# Designing a minibinder for a DUF3888 protein

How can a small helical protein cover a surface that is oily in one place and charged in the next? The target, a DUF3888 domain-containing protein from Bacillaceae, presents a hydrophobic N-terminal helix and, further along, aromatic rings among polar and acidic side chains. A partner must bury the nonpolar groups without stranding the polar ones.

Target sequence: MKIFRVVILSAFITLTFPYYSVFAETNNIEEVQKDVILTLIVGNLNDAIVGHYGEYRNFHLFSVEILDFEQIKEGEFNFKIKVRVPTWEEPTNKQSLDTITLEISPFRSIVTDFTSKKM

Starting binder, 82 residues in three helices: SPDVEEFREALEEIFERLQREFPDDPERAYREFKRRLREIYRIALDASLEEGDGEELEEELLAAGDVIEEALEEARRRARAQ

Co-folded model of the target and the binder:
Amino acid sequence: MKIFRVVILSAFITLTFPYYSVFAETNNIEEVQKDVILTLIVGNLNDAIVGHYGEYRNFHLFSVEILDFEQIKEGEFNFKIKVRVPTWEEPTNKQSLDTITLEISPFRSIVTDFTSKKM
Amino acid sequence: SPDVEEFREALEEIFERLQREFPDDPERAYREFKRRLREIYRIALDASLEEGDGEELEEELLAAGDVIEEALEEARRRARAQ
Repeated sequence: MKIFRVVILSAFITLTFPYYSVFAETNNIEEVQKDVILTLIVGNLNDAIVGHYGEYRNFHLFSVEILDFEQIKEGEFNFKIKVRVPTWEEPTNKQSLDTITLEISPFRSIVTDFTSKKM
Repeated sequence: SPDVEEFREALEEIFERLQREFPDDPERAYREFKRRLREIYRIALDASLEEGDGEELEEELLAAGDVIEEALEEARRRARAQ
């Protein structure tokens, strides 16, 4: 009830004030680029999760947020990406909010940090 | 559950309005839908963290995530059919 009250209210706000999306001049290219990045790293995220927990956990790709994205050294193809992933295990449905940091280069992608907050 | 159905119906209305707003750009309607549903989920996630832990809250957040994913998949199929 409490969570559904929040999501229903949020949906009503969206229906009532569609005008906000016009003022929030969102760069469509930037949003697509973020989705491409998430799509490309989903395997690394799954590997990191299994590496941390010793087993698979579920998550919705739509719920993954890029918290930080930077080029480690100017002019080089070496990047640091920090993402936040709400994950859960079945059948217990126990949830965690996992923060995963990747370093990505043409030759490898590695997990450099993994922190988890139980929900 | 009446709450799940109410939420699902609200999401459908959001998508239909986006389709009317972008009648000649179904891909944009879908992208805007996805962005708004991500925001709705983030608000719910933050609320769950603030209200503290509870098995009922976790189950509801999972169910809300499932409804959102179903809505996104259906919207994607409809956008592709255009």

Every structure and outcome here comes from prediction, and no binding was measured. Mutations are always in the binder, and each variant is made from, and compared with, the current lead, initially the starting design.

1. What does Ser1Asp do at the binder's N-terminus? The ranking is essentially unchanged. Ser1 has no steady target contact, and aspartate only grazes the target's Met1, so the added charge probably has little to act on.

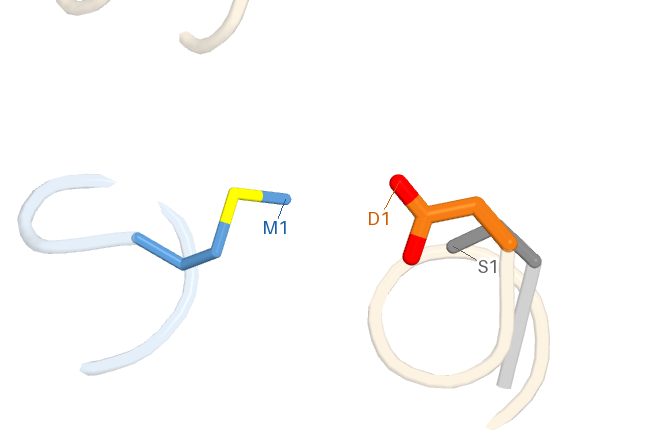
Ser1Asp beside the target's Met1, with the old side chain gray, the new one orange and target residues blue. Here and below, any dashes link polar atoms that lie close in one sampled model; the text goes by what most predictions agree on, which may be fewer bonds.

2. How does Ile43Pro fare in helix 2? It ranks far lower, and no reliable complex is predicted. Ile43 only brushes the target's Val6 and Ser10, so lost packing seems an insufficient explanation. Proline lacks the amide hydrogen a helix needs and probably distorts this central binding helix.

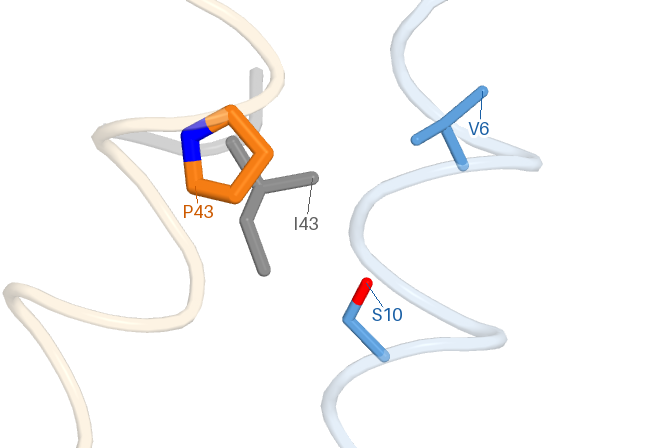
Ile43Pro with the target's Val6 and Ser10.

3. What follows from Tyr41Ala/Glu69Gln? This is a much poorer predicted binder, with no dependable pose. In the lead, Tyr41 on helix 2 rests against the target's Phe62 and Ser63, while Glu69 on helix 3 lies against the target's His60 and hydrogen-bonds to it. Losing either the ring or the charge could matter, and this pair cannot separate them.

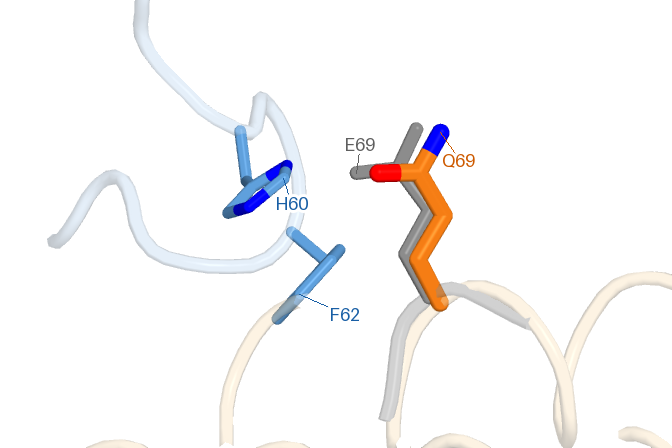
Glu69Gln with the target's His60 and Phe62.

4. Where does Ala10Ile/Leu62Met place the design? It ranks lower. On helix 1, Ile10 packs against the target's Ala11, which alanine hardly reached. On helix 3, Met62 keeps leucine's contacts with the target's Trp88 and Asn93 but loses Gln95. Helix 1 gains further contacts, so more touching is not necessarily better, though neither mutation can be blamed individually.

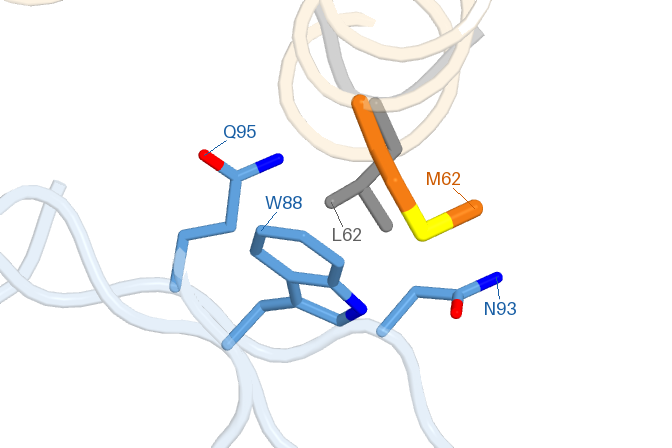
Leu62Met with the target's Trp88, Asn93 and Gln95.

5. What is the effect of Arg36Lys/Tyr41Met, both in helix 2? The pair is predicted to be severely damaging, and the binder has no convincing placement. Arg36 had touched the target's Thr14 and hydrogen-bonded to its Ser21. Lysine keeps the charge but not the guanidinium group, and methionine cannot reproduce Tyr41's flat face against the target's Phe62. Both variants lacking Tyr41 fare badly, which casts suspicion on that loss without isolating it.

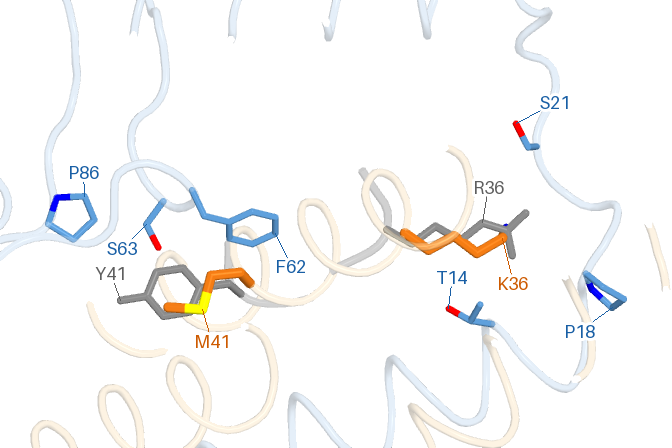
Arg36Lys/Tyr41Met with target residues including Thr14, Ser21, Phe62 and Ser63.

6. What happens with Glu58Ser in helix 3? Predicted affinity is higher, and this variant becomes the current lead. Glu58 hydrogen-bonds to the target's Gln95 only through its backbone. Serine retains that bond and adds one from its side chain, suggesting that a short hydroxyl suits the neighboring amide better than a long carboxylate.

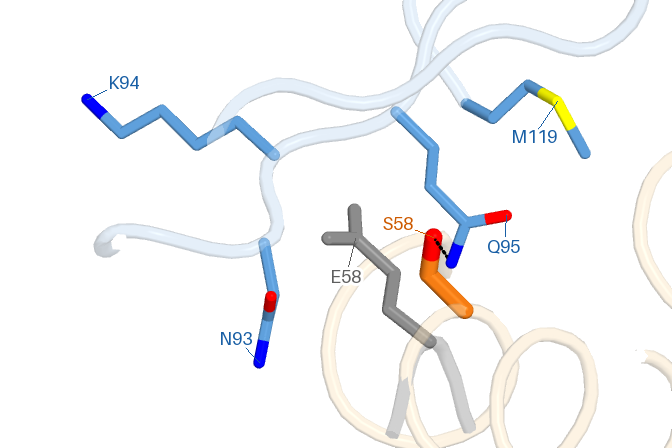
Ser58 replacing glutamate near the target's Asn93, Lys94, Gln95 and Met119.

7. How does Leu37Ala/Ser48Phe in helix 2 compare? It is superior by the score, and both mutations are carried forward. Position 37 has no steady target contact with either side chain. Ser48 only skims the target's Ile3 and Met119, whereas Phe48 packs against Met119, a contact that the binder's Leu45 gives up. A ring against methionine is a plausible source of the gain, but the credit belongs to the pair.

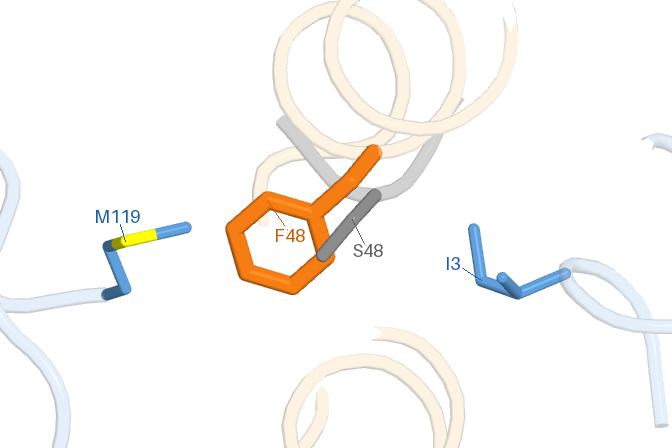
Ser48Phe with the target's Ile3 and Met119.

8. What about Glu59Asn in helix 3? It is predicted to be tolerated, with no gain, so the lead stands. Both side chains merely graze the target's Gln95, which probably explains why length and charge matter little here.

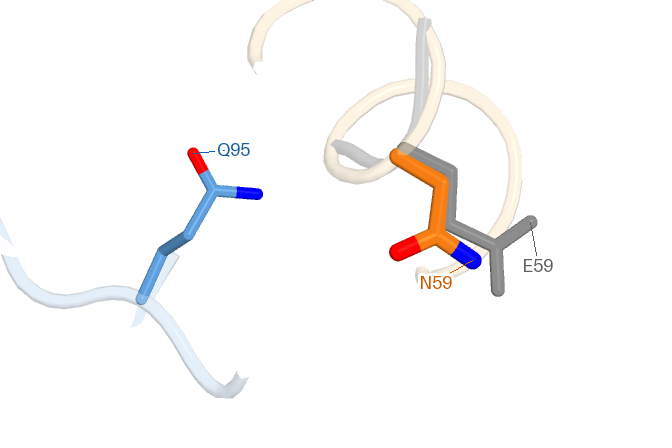
Glu59Asn beside the target's Gln95.

9. What does Glu51Leu do in helix 2? The variant ranks level with the lead and is not kept. Glu51 forms a salt bridge with the target's Lys2, while leucine retains only the packing against it. The binder's Arg31 also regains a hydrogen bond to the target's Asn28. The salt bridge appears dispensable, as exposed ion pairs often are.

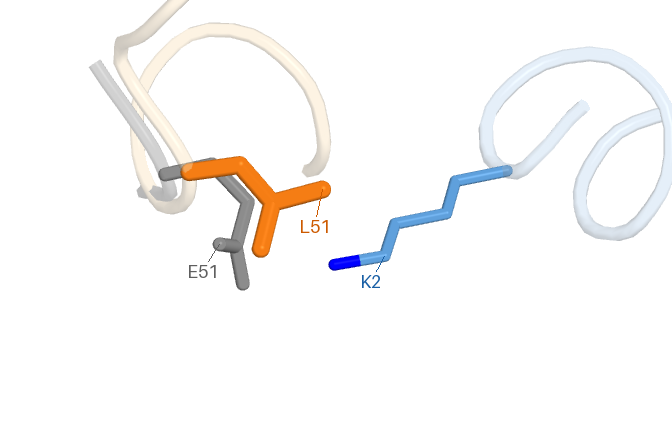
Glu51Leu beside the target's Lys2.

10. How does Glu21Ser/Glu69Ile turn out? Predicted affinity is far lower. Position 21 on helix 1 has no steady target contact before or after, and Ile69 packs on the target's His60 and Phe62 as glutamate does. Elsewhere, the binder's Arg38 and Arg42 lose salt bridges to the target's Glu31 and Glu65, respectively. The local contacts do not explain the drop. Both variants replacing Glu69 rank far lower, but each carries a second mutation.

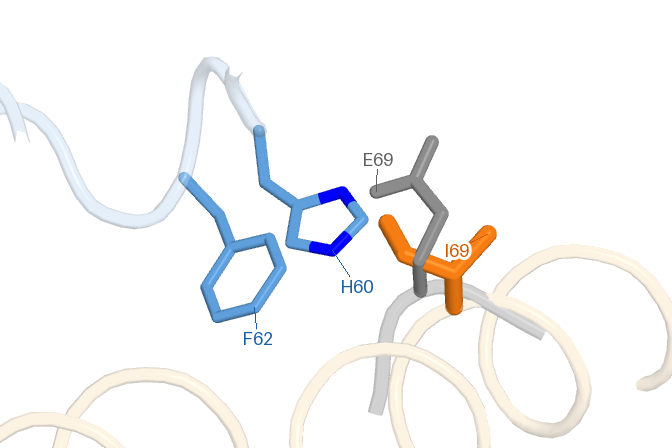
Glu69Ile with the target's His60 and Phe62.

11. What comes of Leu72Ser in helix 3? It is inferior by the score. Leu72 packs against the target's Phe62, while serine makes no steady contact, and the salt bridge from the binder's Lys34 to the target's Asp35 also disappears. A small polar side chain probably leaves the ring poorly covered.

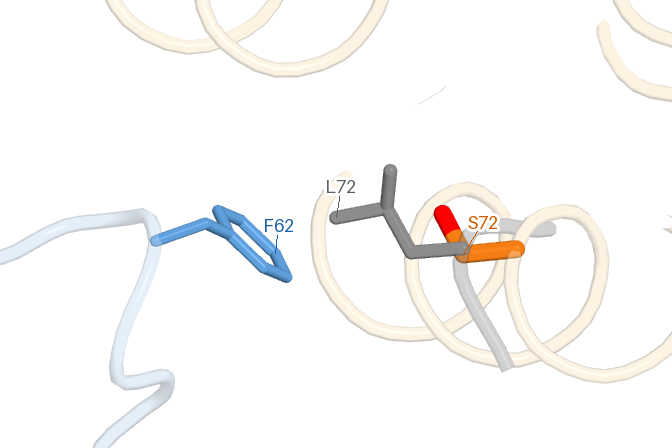
Leu72Ser beside the target's Phe62.

12. What does Gly65Met do in helix 3? It ranks much lower. Glycine lies just within reach of the target's His60 and Phe62, and methionine packs on His60. Despite that added contact, the likely reading is crowding: having no side chain may let the helix sit close to these rings.

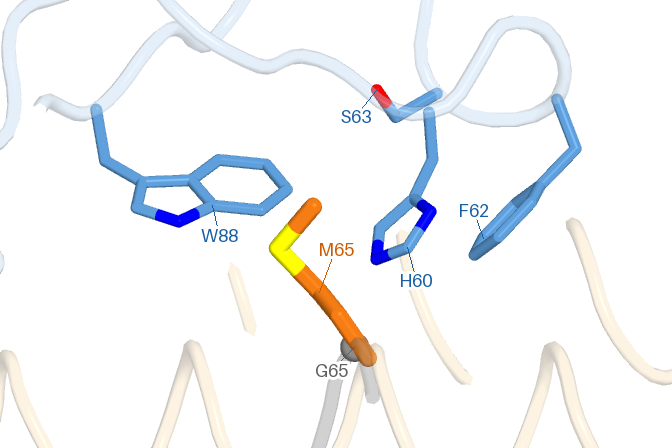
Gly65Met among the target's His60, Phe62, Ser63 and Trp88.

13. How is Leu57Lys in helix 3 received? Predicted affinity hardly moves, and the lead is retained. Leucine's packing on the target's Ile3 dwindles to light contact with Met1 and Ile3, and the binder's Glu60 loses hydrogen bonds to the backbone of the target's Met1 and Lys2. This edge of the interface seems forgiving.

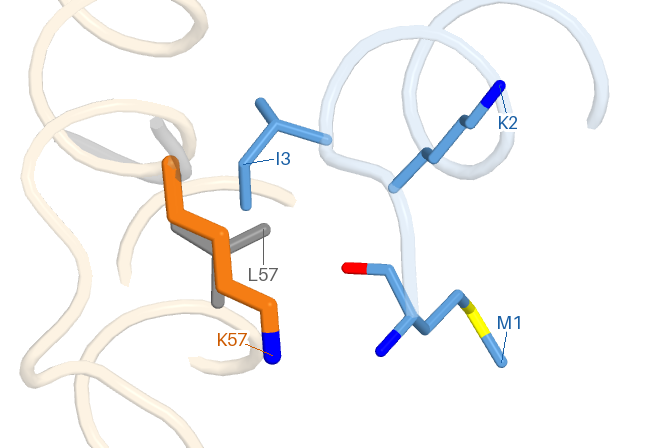
Leu57Lys with the target's Met1, Lys2 and Ile3.

14. And Ile68Leu, in the same helix? It is a far poorer predicted binder, for which no trustworthy pose emerges. Ile68 packs on the target's Phe62. Leucine has the same atoms but branches one carbon further out, so this position appears to depend on shape as well as hydrophobicity.

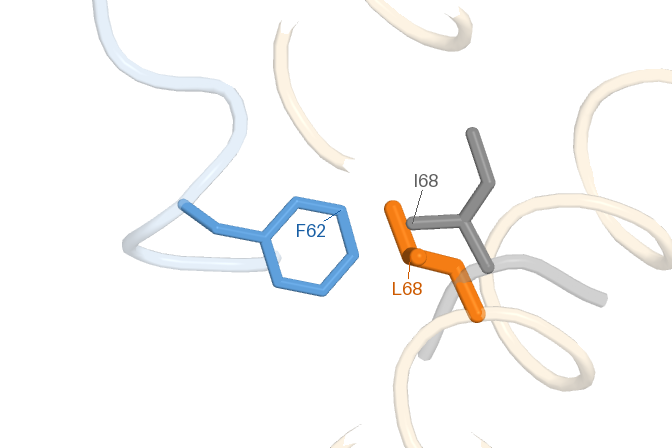
Ile68Leu beside the target's Phe62.

15. What results from Asp66His in helix 3? It is predicted to be advantageous and becomes the current lead. Histidine preserves aspartate's hydrogen bond to the target's His60 and also packs against the target's Trp88. An imidazole is both polar and aromatic, which plausibly lets it serve both neighbors.

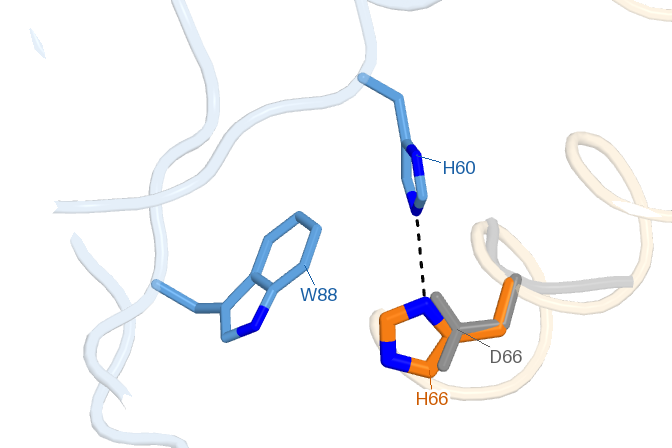
Asp66His with the target's His60 and Trp88.

16. Where does Arg36Lys/Ala64Leu rank? It comes out about even with the lead and is not adopted, although the pose shifts. Arg36 packs on the target's Thr14 and Tyr20, whereas Lys36 contacts its Leu15 and hydrogen-bonds to that residue's backbone. On helix 3, Ala64 sits against the target's Phe4, but Leu64 only grazes its Phe12. Helix 1 likewise loses contacts with the target's Phe4 and gains them with Phe12. Lysine at 36 is thus acceptable in this setting, adding indirect suspicion to Tyr41Met in variant 5.

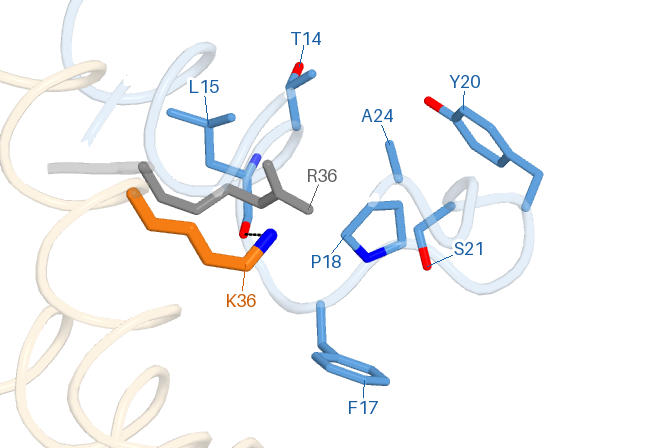
Arg36Lys with target residues including Thr14, Leu15, Tyr20 and Ser21.

The best design overall is variant 15, carrying Leu37Ala/Ser48Phe/Glu58Ser/Asp66His. It ranks far higher than the start, and its interface is predicted with confidence.

Final sequence: SPDVEEFREALEEIFERLQREFPDDPERAYREFKRRAREIYRIALDAFLEEGDGEELSEELLAAGHVIEEALEEARRRARAQ

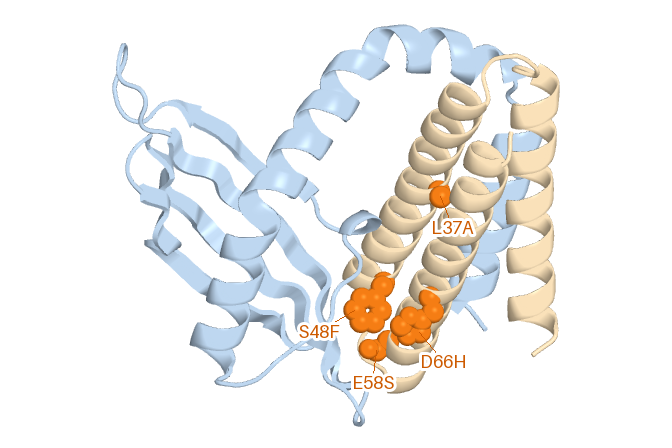
The whole final complex, with the target pale blue, the binder pale orange and the side chains that differ from the start as orange spheres.

What does this target want from a binder? The predictions favor a closely fitted nonpolar surround for its Phe62: isoleucine at binder position 68, leucine at 72 and probably tyrosine at 41, with glycine leaving room at 65. Beside the target's His60 and Trp88, they favor histidine at 66, and keeping Glu69 and Leu62 is prudent, though neither was changed alone. They also favor serine at 58 for the target's Gln95, and phenylalanine at 48 for its Met119, tested only together with Ala37.

In the final model, the binder's Phe7, Ile14 and Ile40 cover the target's hydrophobic N-terminal helix, while Lys34, Arg38 and Arg42 meet its acidic side chains. These positions were never varied, so their importance is inferred from contacts alone. Binder positions 1, 51, 57 and 59 tolerate the changes tried. The predictions argue against proline within helix 2, bulk at 65, a small polar residue at 72, and even a subtle change of branching at 68.